The target is glutathione-dependent formaldehyde-activating enzyme from Paracoccaceae bacteria. Its binding site combines a strand surface around histidine and aromatic side chains, neighboring loops, and a helix near the end of the chain.

Target sequence: MATKTGHCLCGAVRITVQDTGHGLHACHCGTCRRWSGLSFVGFGVAGANLTIEGQESVACYTSSDWAERCFCRICGSTLWYHLTIPDQEHSHFIAAGLMDDLSGMVLETEMFIDRKPDAFAFAGETVKMTEADFLASVSAEPQDASPRE

The starting design, a three-helix minibinder of 76 residues: GPNSEYNIAEMVALGIKFVKAIKAKRKARGEESEDEEEEEEKLIAQFLLFMSFPYGLTPEDMAEIRREVMRELRAQ

Modelled complex:
Amino acid sequence: MATKTGHCLCGAVRITVQDTGHGLHACHCGTCRRWSGLSFVGFGVAGANLTIEGQESVACYTSSDWAERCFCRICGSTLWYHLTIPDQEHSHFIAAGLMDDLSGMVLETEMFIDRKPDAFAFAGETVKMTEADFLASVSAEPQDASPRE
Amino acid sequence: GPNSEYNIAEMVALGIKFVKAIKAKRKARGEESEDEEEEEEKLIAQFLLFMSFPYGLTPEDMAEIRREVMRELRAQ
Repeated sequence: MATKTGHCLCGAVRITVQDTGHGLHACHCGTCRRWSGLSFVGFGVAGANLTIEGQESVACYTSSDWAERCFCRICGSTLWYHLTIPDQEHSHFIAAGLMDDLSGMVLETEMFIDRKPDAFAFAGETVKMTEADFLASVSAEPQDASPRE
Repeated sequence: GPNSEYNIAEMVALGIKFVKAIKAKRKARGEESEDEEEEEEKLIAQFLLFMSFPYGLTPEDMAEIRREVMRELRAQ
């Protein structure tokens, strides 16, 4: 298990992540786009695997009833978002751009692909889901995973 | 294994906590839904959207978690 580090542009916020082998995921929704400047690309990490230094420099915006989106109050760097639940010790979605080294990480999924502008595309093959695709998947009875590619 | 942070039961418990926390916030603001079941279904879908990728939840896992959370919420 490898330890990975990252920091915001000015260095006031610093993170250490225990590498569990997670890939990268993109969200093309409007909220992520406005928050991060374009599609948000990041990875999830459980709270037990994340250490944050410089917490006093972290500012968060409550973007909905269920989520906070955080940024460095000094330099404005997009940091992470997470669910607003009482314990707040569970997963954070970390902005990939904070990491000192992204070697070996692969973009695996693109959520809200129906909201991606035509101006760009990510290279490589990803699992692409619209909002409707996701809603259907969580509302249906389990069945064999057909082609994922 | 060492990289498995949650099991289905733990995700169900977290989902219940999430739904209850959001409904409590809405109630405090006077924004209660007229259709509690519909609201709960939408909240669970949002929870699963945020949790599916960090923990590698399959569609089967998500459907099971959704069913168990809804069953527990309705038993109250």

All structures and binding effects here come from computation, not experiment. Each round mutates the best design so far, called the reference.

## Round 1: Phe18 to Tyr

Binder Phe18, in the first helix, rests against the target's Trp66, Leu83 and Ile85. The predicted affinity with Tyr is compromised. The variant has no reliable placement, but the added hydroxyl may be hard to accommodate among these nonpolar groups.

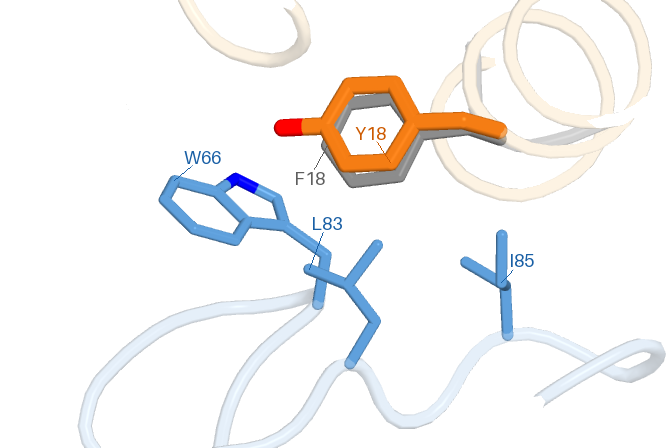
Phe18 to Tyr near target Trp66, Leu83 and Ile85, with the old side chain gray, the new one orange and target residues blue. In every panel, a dashed line is a polar contact in that particular model; a bond that most other predictions lack is treated as absent in the text.

## Round 2: Arg66 to Ile

Binder Arg66, in the third helix, hydrogen-bonds to the backbone of target Val138. Given Ile here, the binder is predicted to bind worse. Its position becomes uncertain, possibly because the short hydrocarbon side chain cannot supply that bond.

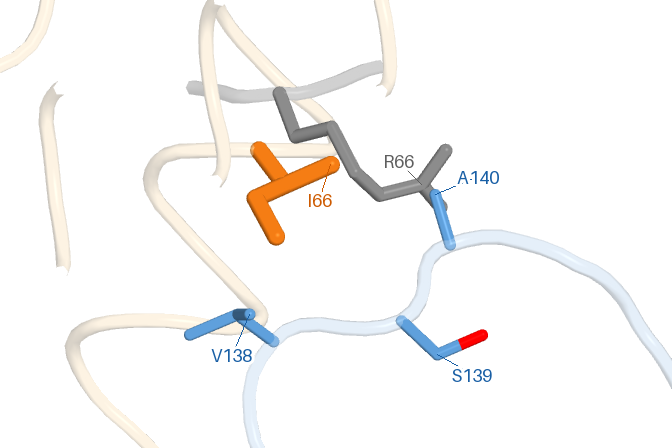
Arg66 to Ile beside target Val138, Ser139 and Ala140.

## Round 3: Pro54 to Leu

Binder Pro54, in the second helix, touches target Gly44, Ser91 and Phe93 and makes a backbone hydrogen bond with His22. Consider Leu, which improves predicted binding greatly and enters the reference.

Leu54 keeps Gly44 and Ser91 and reaches Val45, giving up His22 and Phe93. Elsewhere contacts shift: binder Leu14 gains a backbone hydrogen bond to target Gln88, and binder Ala21 and Ile22 meet target Ile85. The larger side chain probably fills the strand surface better and reseats the binder.

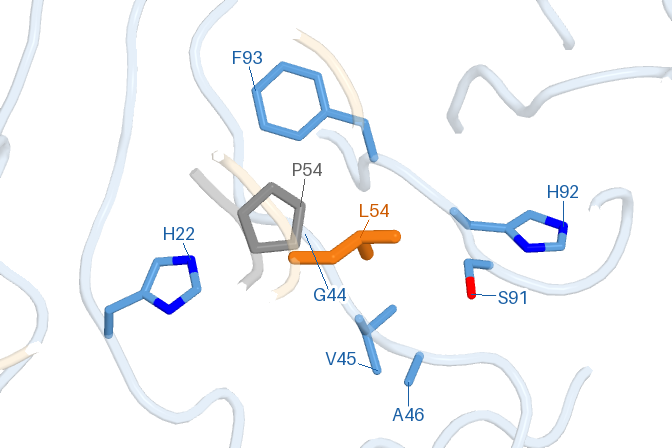
Pro54 to Leu among target His22, Gly44, Val45, Ser91 and Phe93.

## Round 4: Leu14 to Ala, Arg26 to Leu, Arg66 to Glu

Binder Leu14 lies against target Gln88, binder Arg26 forms a salt bridge with target Asp65, and binder Arg66 contacts target Val138 and Ser139. Think of this trio as a large downgrade to predicted binding. No dependable complex emerges. Losing the salt bridge or reversing the charge at 66 could each contribute, but neither is isolated.

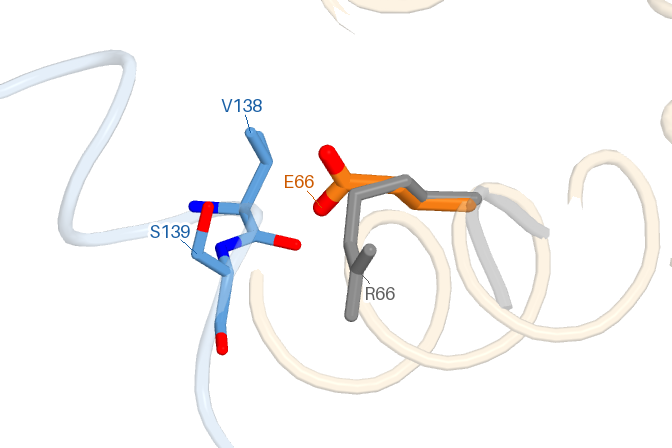
Arg66 to Glu, overlaid on the earlier design's pose, near target Val138 and Ser139.

## Round 5: Lys25 to His

Binder Lys25, in the first helix, hydrogen-bonds to the backbone of target Asp65. Against the reference, His is predicted to lose by a wide margin. The binding geometry is unresolved, though shorter, mostly neutral histidine plausibly substitutes poorly for a long, positive donor.

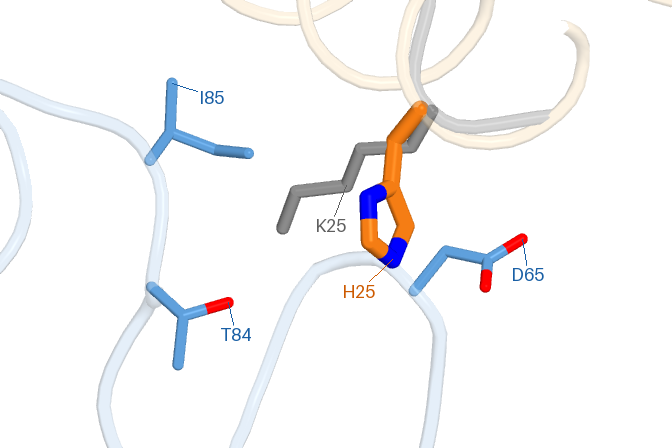
Lys25 to His, overlaid on the earlier design's pose, near target Asp65, Thr84 and Ile85.

## Round 6: Ala21 to Thr

Binder Ala21, in the first helix, touches target Ile85. Thr yields a binder predicted to grip more firmly, and it becomes the reference.

Thr21 keeps that contact and may fit the loop more snugly. Binder Ala45 and Leu48 also reach target Phe134, and binder Asn3 meets target Thr20, while contacts with target His82 and Phe112 fade. The gain may therefore partly reflect a broader adjustment.

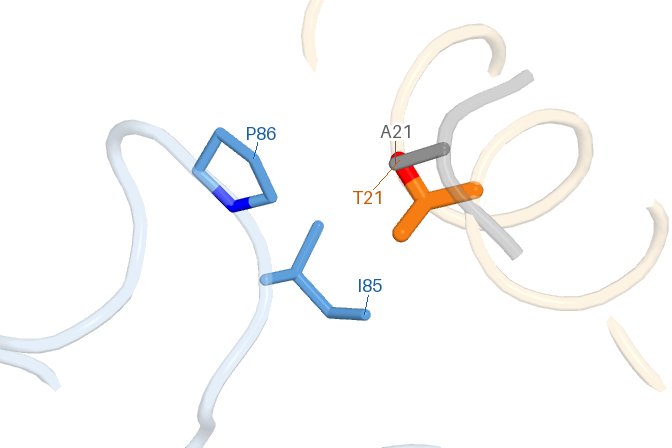
Ala21 to Thr beside target Ile85 and Pro86.

## Round 7: Ile22 to Val

Binder Ile22 sits against target Asp65, Trp66 and Ile85. Predicted affinity with Val is essentially unaltered, so Ile stays. The shorter Val22 loses only Ile85, suggesting that this contact is dispensable.

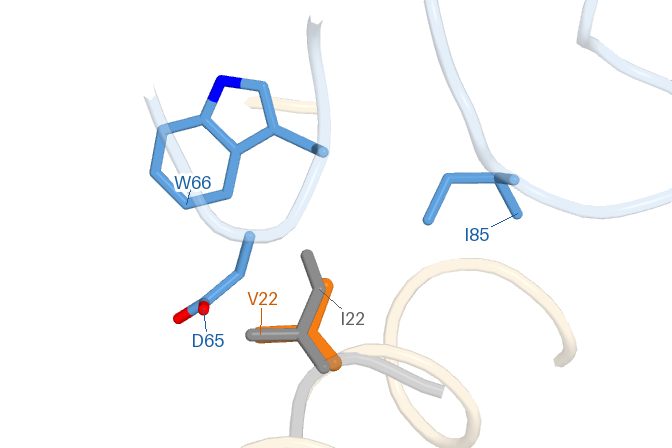
Ile22 to Val near target Asp65, Trp66 and Ile85.

## Round 8: Glu60 to Asn

Binder Glu60, in the third helix, has no lasting contact with the target. Given Asn, the binder is expected to bind no differently, and the reference stands. Asn60 finds no steady partner either, which probably explains the tie.

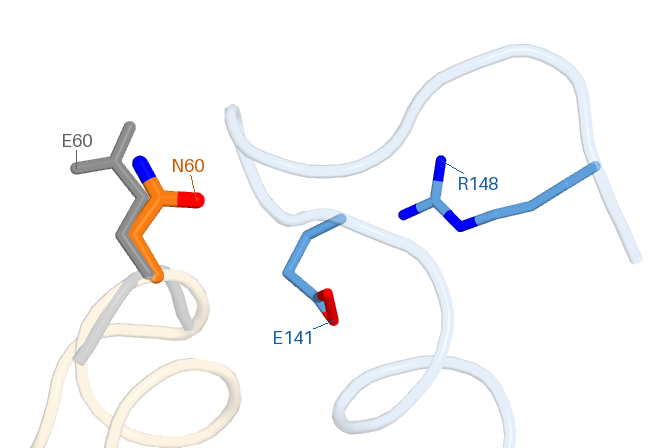
Glu60 to Asn, with target Glu141 and Arg148.

## Round 9: Phe53 to Met

Binder Phe53, in the second helix, lies against target His25 and Phe93. Consider Met, which worsens predicted binding sharply. Met53 retains Phe93 but not His25, and binder Ala45 and Leu48 leave target Phe134. A flexible chain probably cannot match a flat ring against these aromatic neighbors.

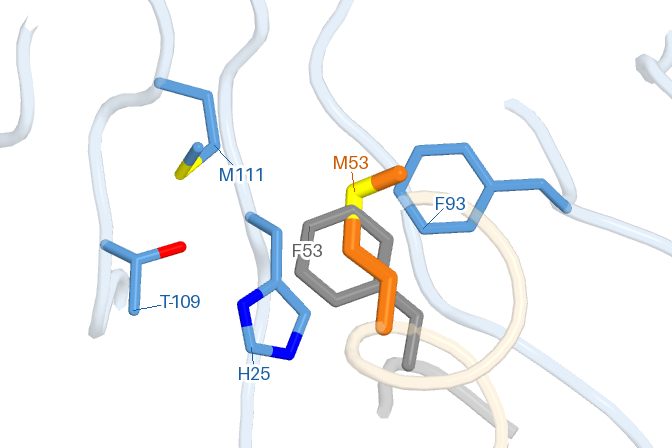
Phe53 to Met among target His25, Phe93, Thr109 and Met111.

## Round 10: Lys17 to Thr, Phe53 to Met, Glu60 to Asn

Binder Lys17 touches target Pro86 and forms a salt bridge with Asp87. Binder Phe53 meets target His25 and Phe93, while binder Glu60 is unengaged. Think of the combination as a predicted downgrade.

Thr17 merely grazes the loop, losing the salt bridge, and Asn60 brushes target Glu141. Met53 now reaches both rings, so contact alone may not replace aromatic shape. The contacts do not explain why the drop is smaller than with Met53 alone.

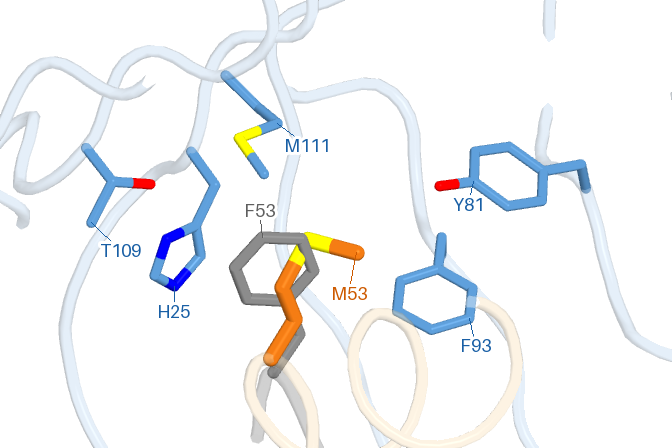
Phe53 to Met near target His25, Tyr81, Phe93, Thr109 and Met111.

## Round 11: Lys25 to Glu, Leu49 to Trp, Arg66 to Tyr

Binder Lys25 bonds to the backbone of target Asp65, binder Leu49 touches target Met111 and Phe134, and binder Arg66 hydrogen-bonds to target Ser139. Against the reference, this set loses heavily on predicted binding.

Glu25 hardly reaches Asp65, whose like charge may repel it. Trp49 keeps the same partners, while Tyr66 touches Val138 and Ser139 without the hydrogen bond. No single mutation can be blamed.

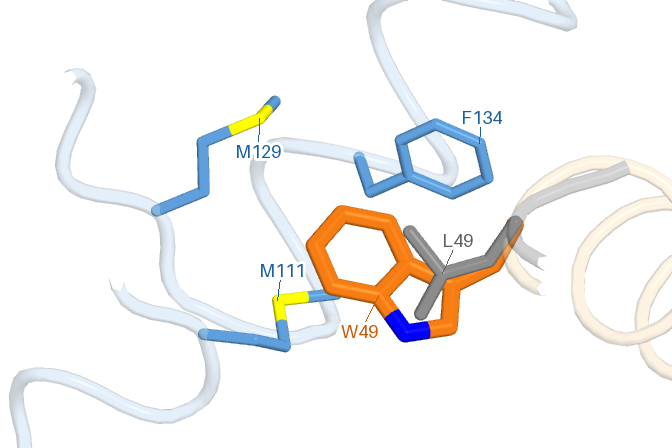
Leu49 to Trp near target Met111, Met129 and Phe134.

## Round 12: Leu14 to Lys, Lys27 to Arg, Ser33 to Pro

Binder Leu14 touches target Gln88 and shares a backbone hydrogen bond with it, while binder Lys27 and loop residue Ser33 have no steady partners. The mutations yield a binder expected to grip about as firmly, and none is kept. Lys14 preserves both interactions and the others remain unengaged, so little appears to change.

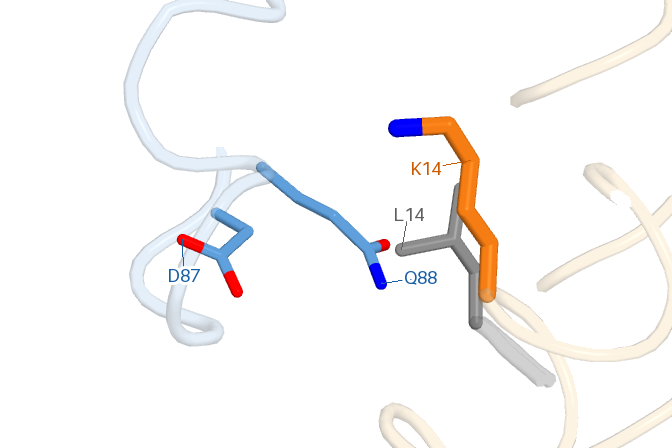
Leu14 to Lys beside target Asp87 and Gln88.

## Round 13: Glu60 to Arg

Binder Glu60 still makes no sustained target contact. Predicted affinity with Arg is about unaltered, and Glu stays. Arg60 also goes unpaired, suggesting that charge alone matters little here.

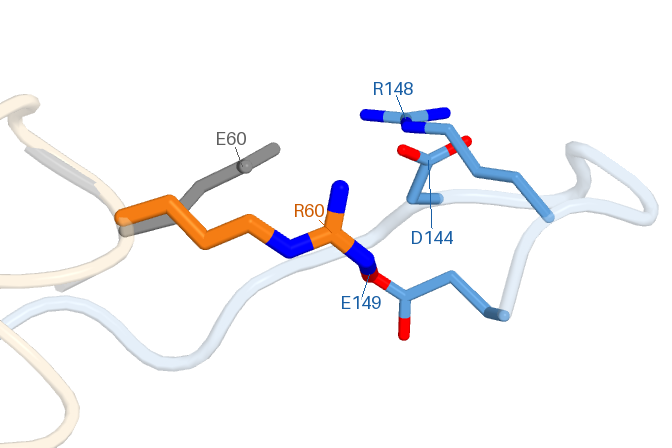
Glu60 to Arg, with target Asp144, Arg148 and Glu149.

## Round 14: Gln46 to Arg, Glu60 to Asn, Ala63 to Arg

Binder Gln46 rests on target Trp66, binder Glu60 is free, and binder Ala63 skims target Val138 and Ala140. Given these mutations, the binder is predicted to bind better, and all three enter the reference.

Arg46 keeps Trp66 and adds a salt bridge to target Glu131. Arg63 hydrogen-bonds to the backbone of target Ser137 and lies along Val138, Ala140, Glu141 and Pro142. Asn60 touches target Pro142 and bonds to the Gln143 backbone. The interface thus spreads onto the target's tail. Asn60 was neutral alone, so the gain probably needs at least one arginine, but credit cannot be divided.

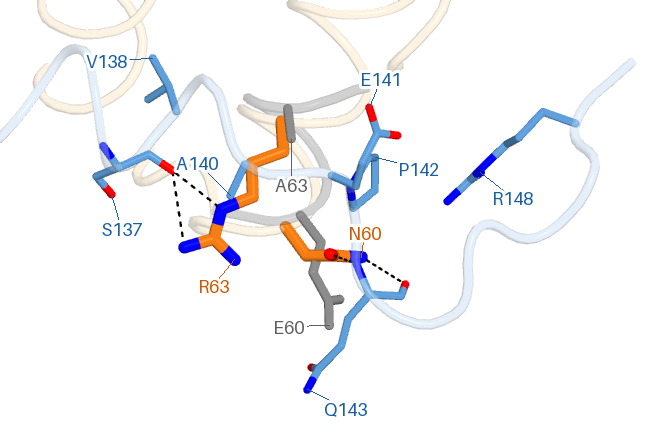
Ala63 to Arg and Glu60 to Asn near target Ser137, Val138 and Ala140 through Gln143.

## Round 15: Leu14 to Arg

Binder Leu14 still lies against target Gln88, with its backbone hydrogen bond. Consider Arg, which leaves predicted binding about the same and is not adopted. Like Lys, it preserves both interactions, suggesting that various long side chains serve here.

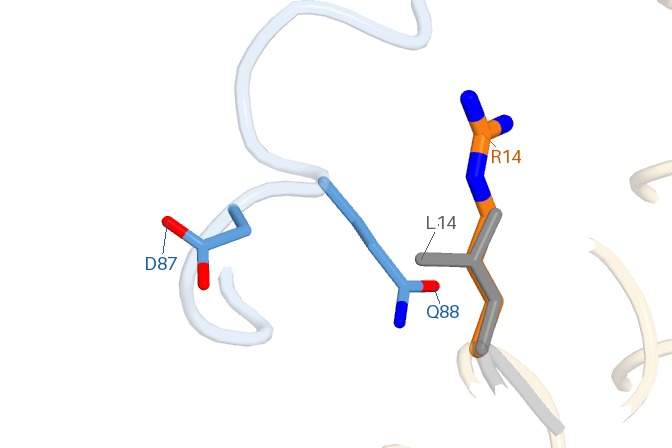
Leu14 to Arg beside target Asp87 and Gln88.

## Round 16: Lys25 to Arg

Binder Lys25 donates a hydrogen bond to the backbone of target Asp65. Think of Arg as neutral for predicted binding, so Lys remains. Arg25 keeps that bond and adds bonds to target Thr84 without evident benefit. Unlike His or Glu, it preserves length and positive charge, which may be what counts.

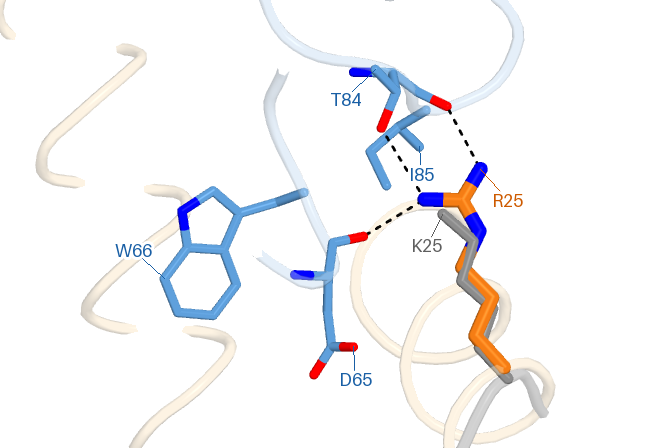
Lys25 to Arg near target Asp65, Trp66, Thr84 and Ile85.

## Round 17: Lys17 to Met

Binder Lys17 touches target Pro86 and pairs with Asp87. Against the reference, Met loses on predicted binding. Met17 keeps Pro86 but cannot form the salt bridge, and binder Leu14 loses its hydrogen bond to target Gln88. Charge therefore seems important here, consistent with the Thr17 variant.

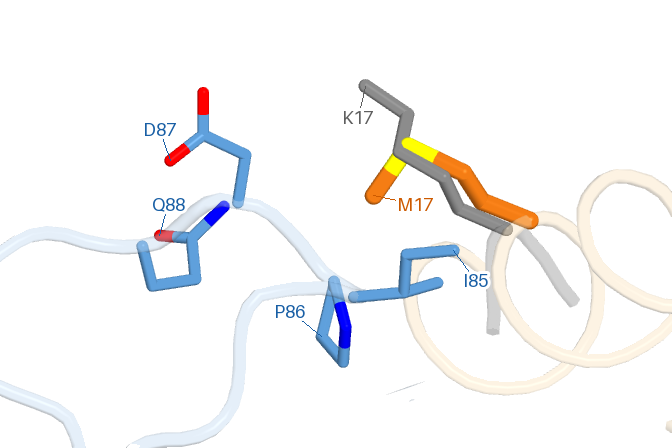
Lys17 to Met near target Ile85, Pro86, Asp87 and Gln88.

## What the target wants

The best design comes from round 14 and is predicted to bind far better than the start. It carries Ala21 to Thr, Gln46 to Arg, Pro54 to Leu, Glu60 to Asn and Ala63 to Arg.

Final sequence: GPNSEYNIAEMVALGIKFVKTIKAKRKARGEESEDEEEEEEKLIARFLLFMSFLYGLTPNDMREIRREVMRELRAQ

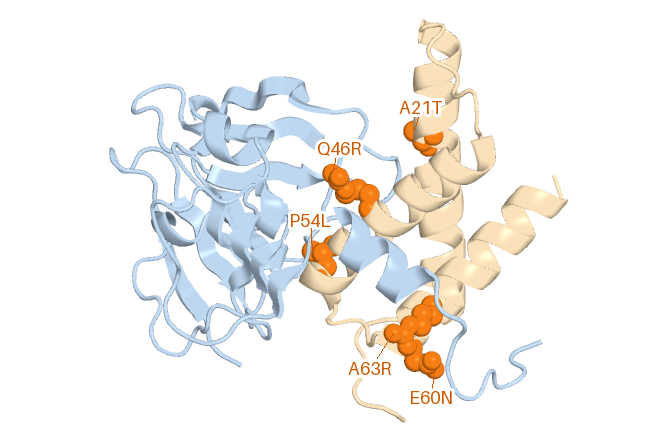
The final complex, with the target pale blue, the binder pale orange and side chains that differ from the start as orange spheres.

The predictions favor a nonpolar center: binder Phe18 against target Trp66 and Ile85, aromatic Phe53 against target His25 and Phe93, and Leu54 on the strand surface. Binder Leu49 and Phe50 extend this patch, and Thr is preferred to Ala at 21.

Around it, they favor long, positive side chains: binder Lys17 for target Asp87, Lys or Arg at 25 for the target's Asp65 backbone, and Arg66 near target Val138 and Ser139. Binder Arg26 and Arg29 pair with target Asp65, though neither is tested alone. Binder Arg46, Asn60 and Arg63 are favored as a group, engaging target Glu131 and the tail.

Binder position 14 tolerates Lys or Arg, 22 tolerates Val, and single changes at 60 make little difference. The predictions argue against a hydroxyl on the ring at 18, Met in place of the ring at 53, and removing the positive charge at 17, 25 or 66.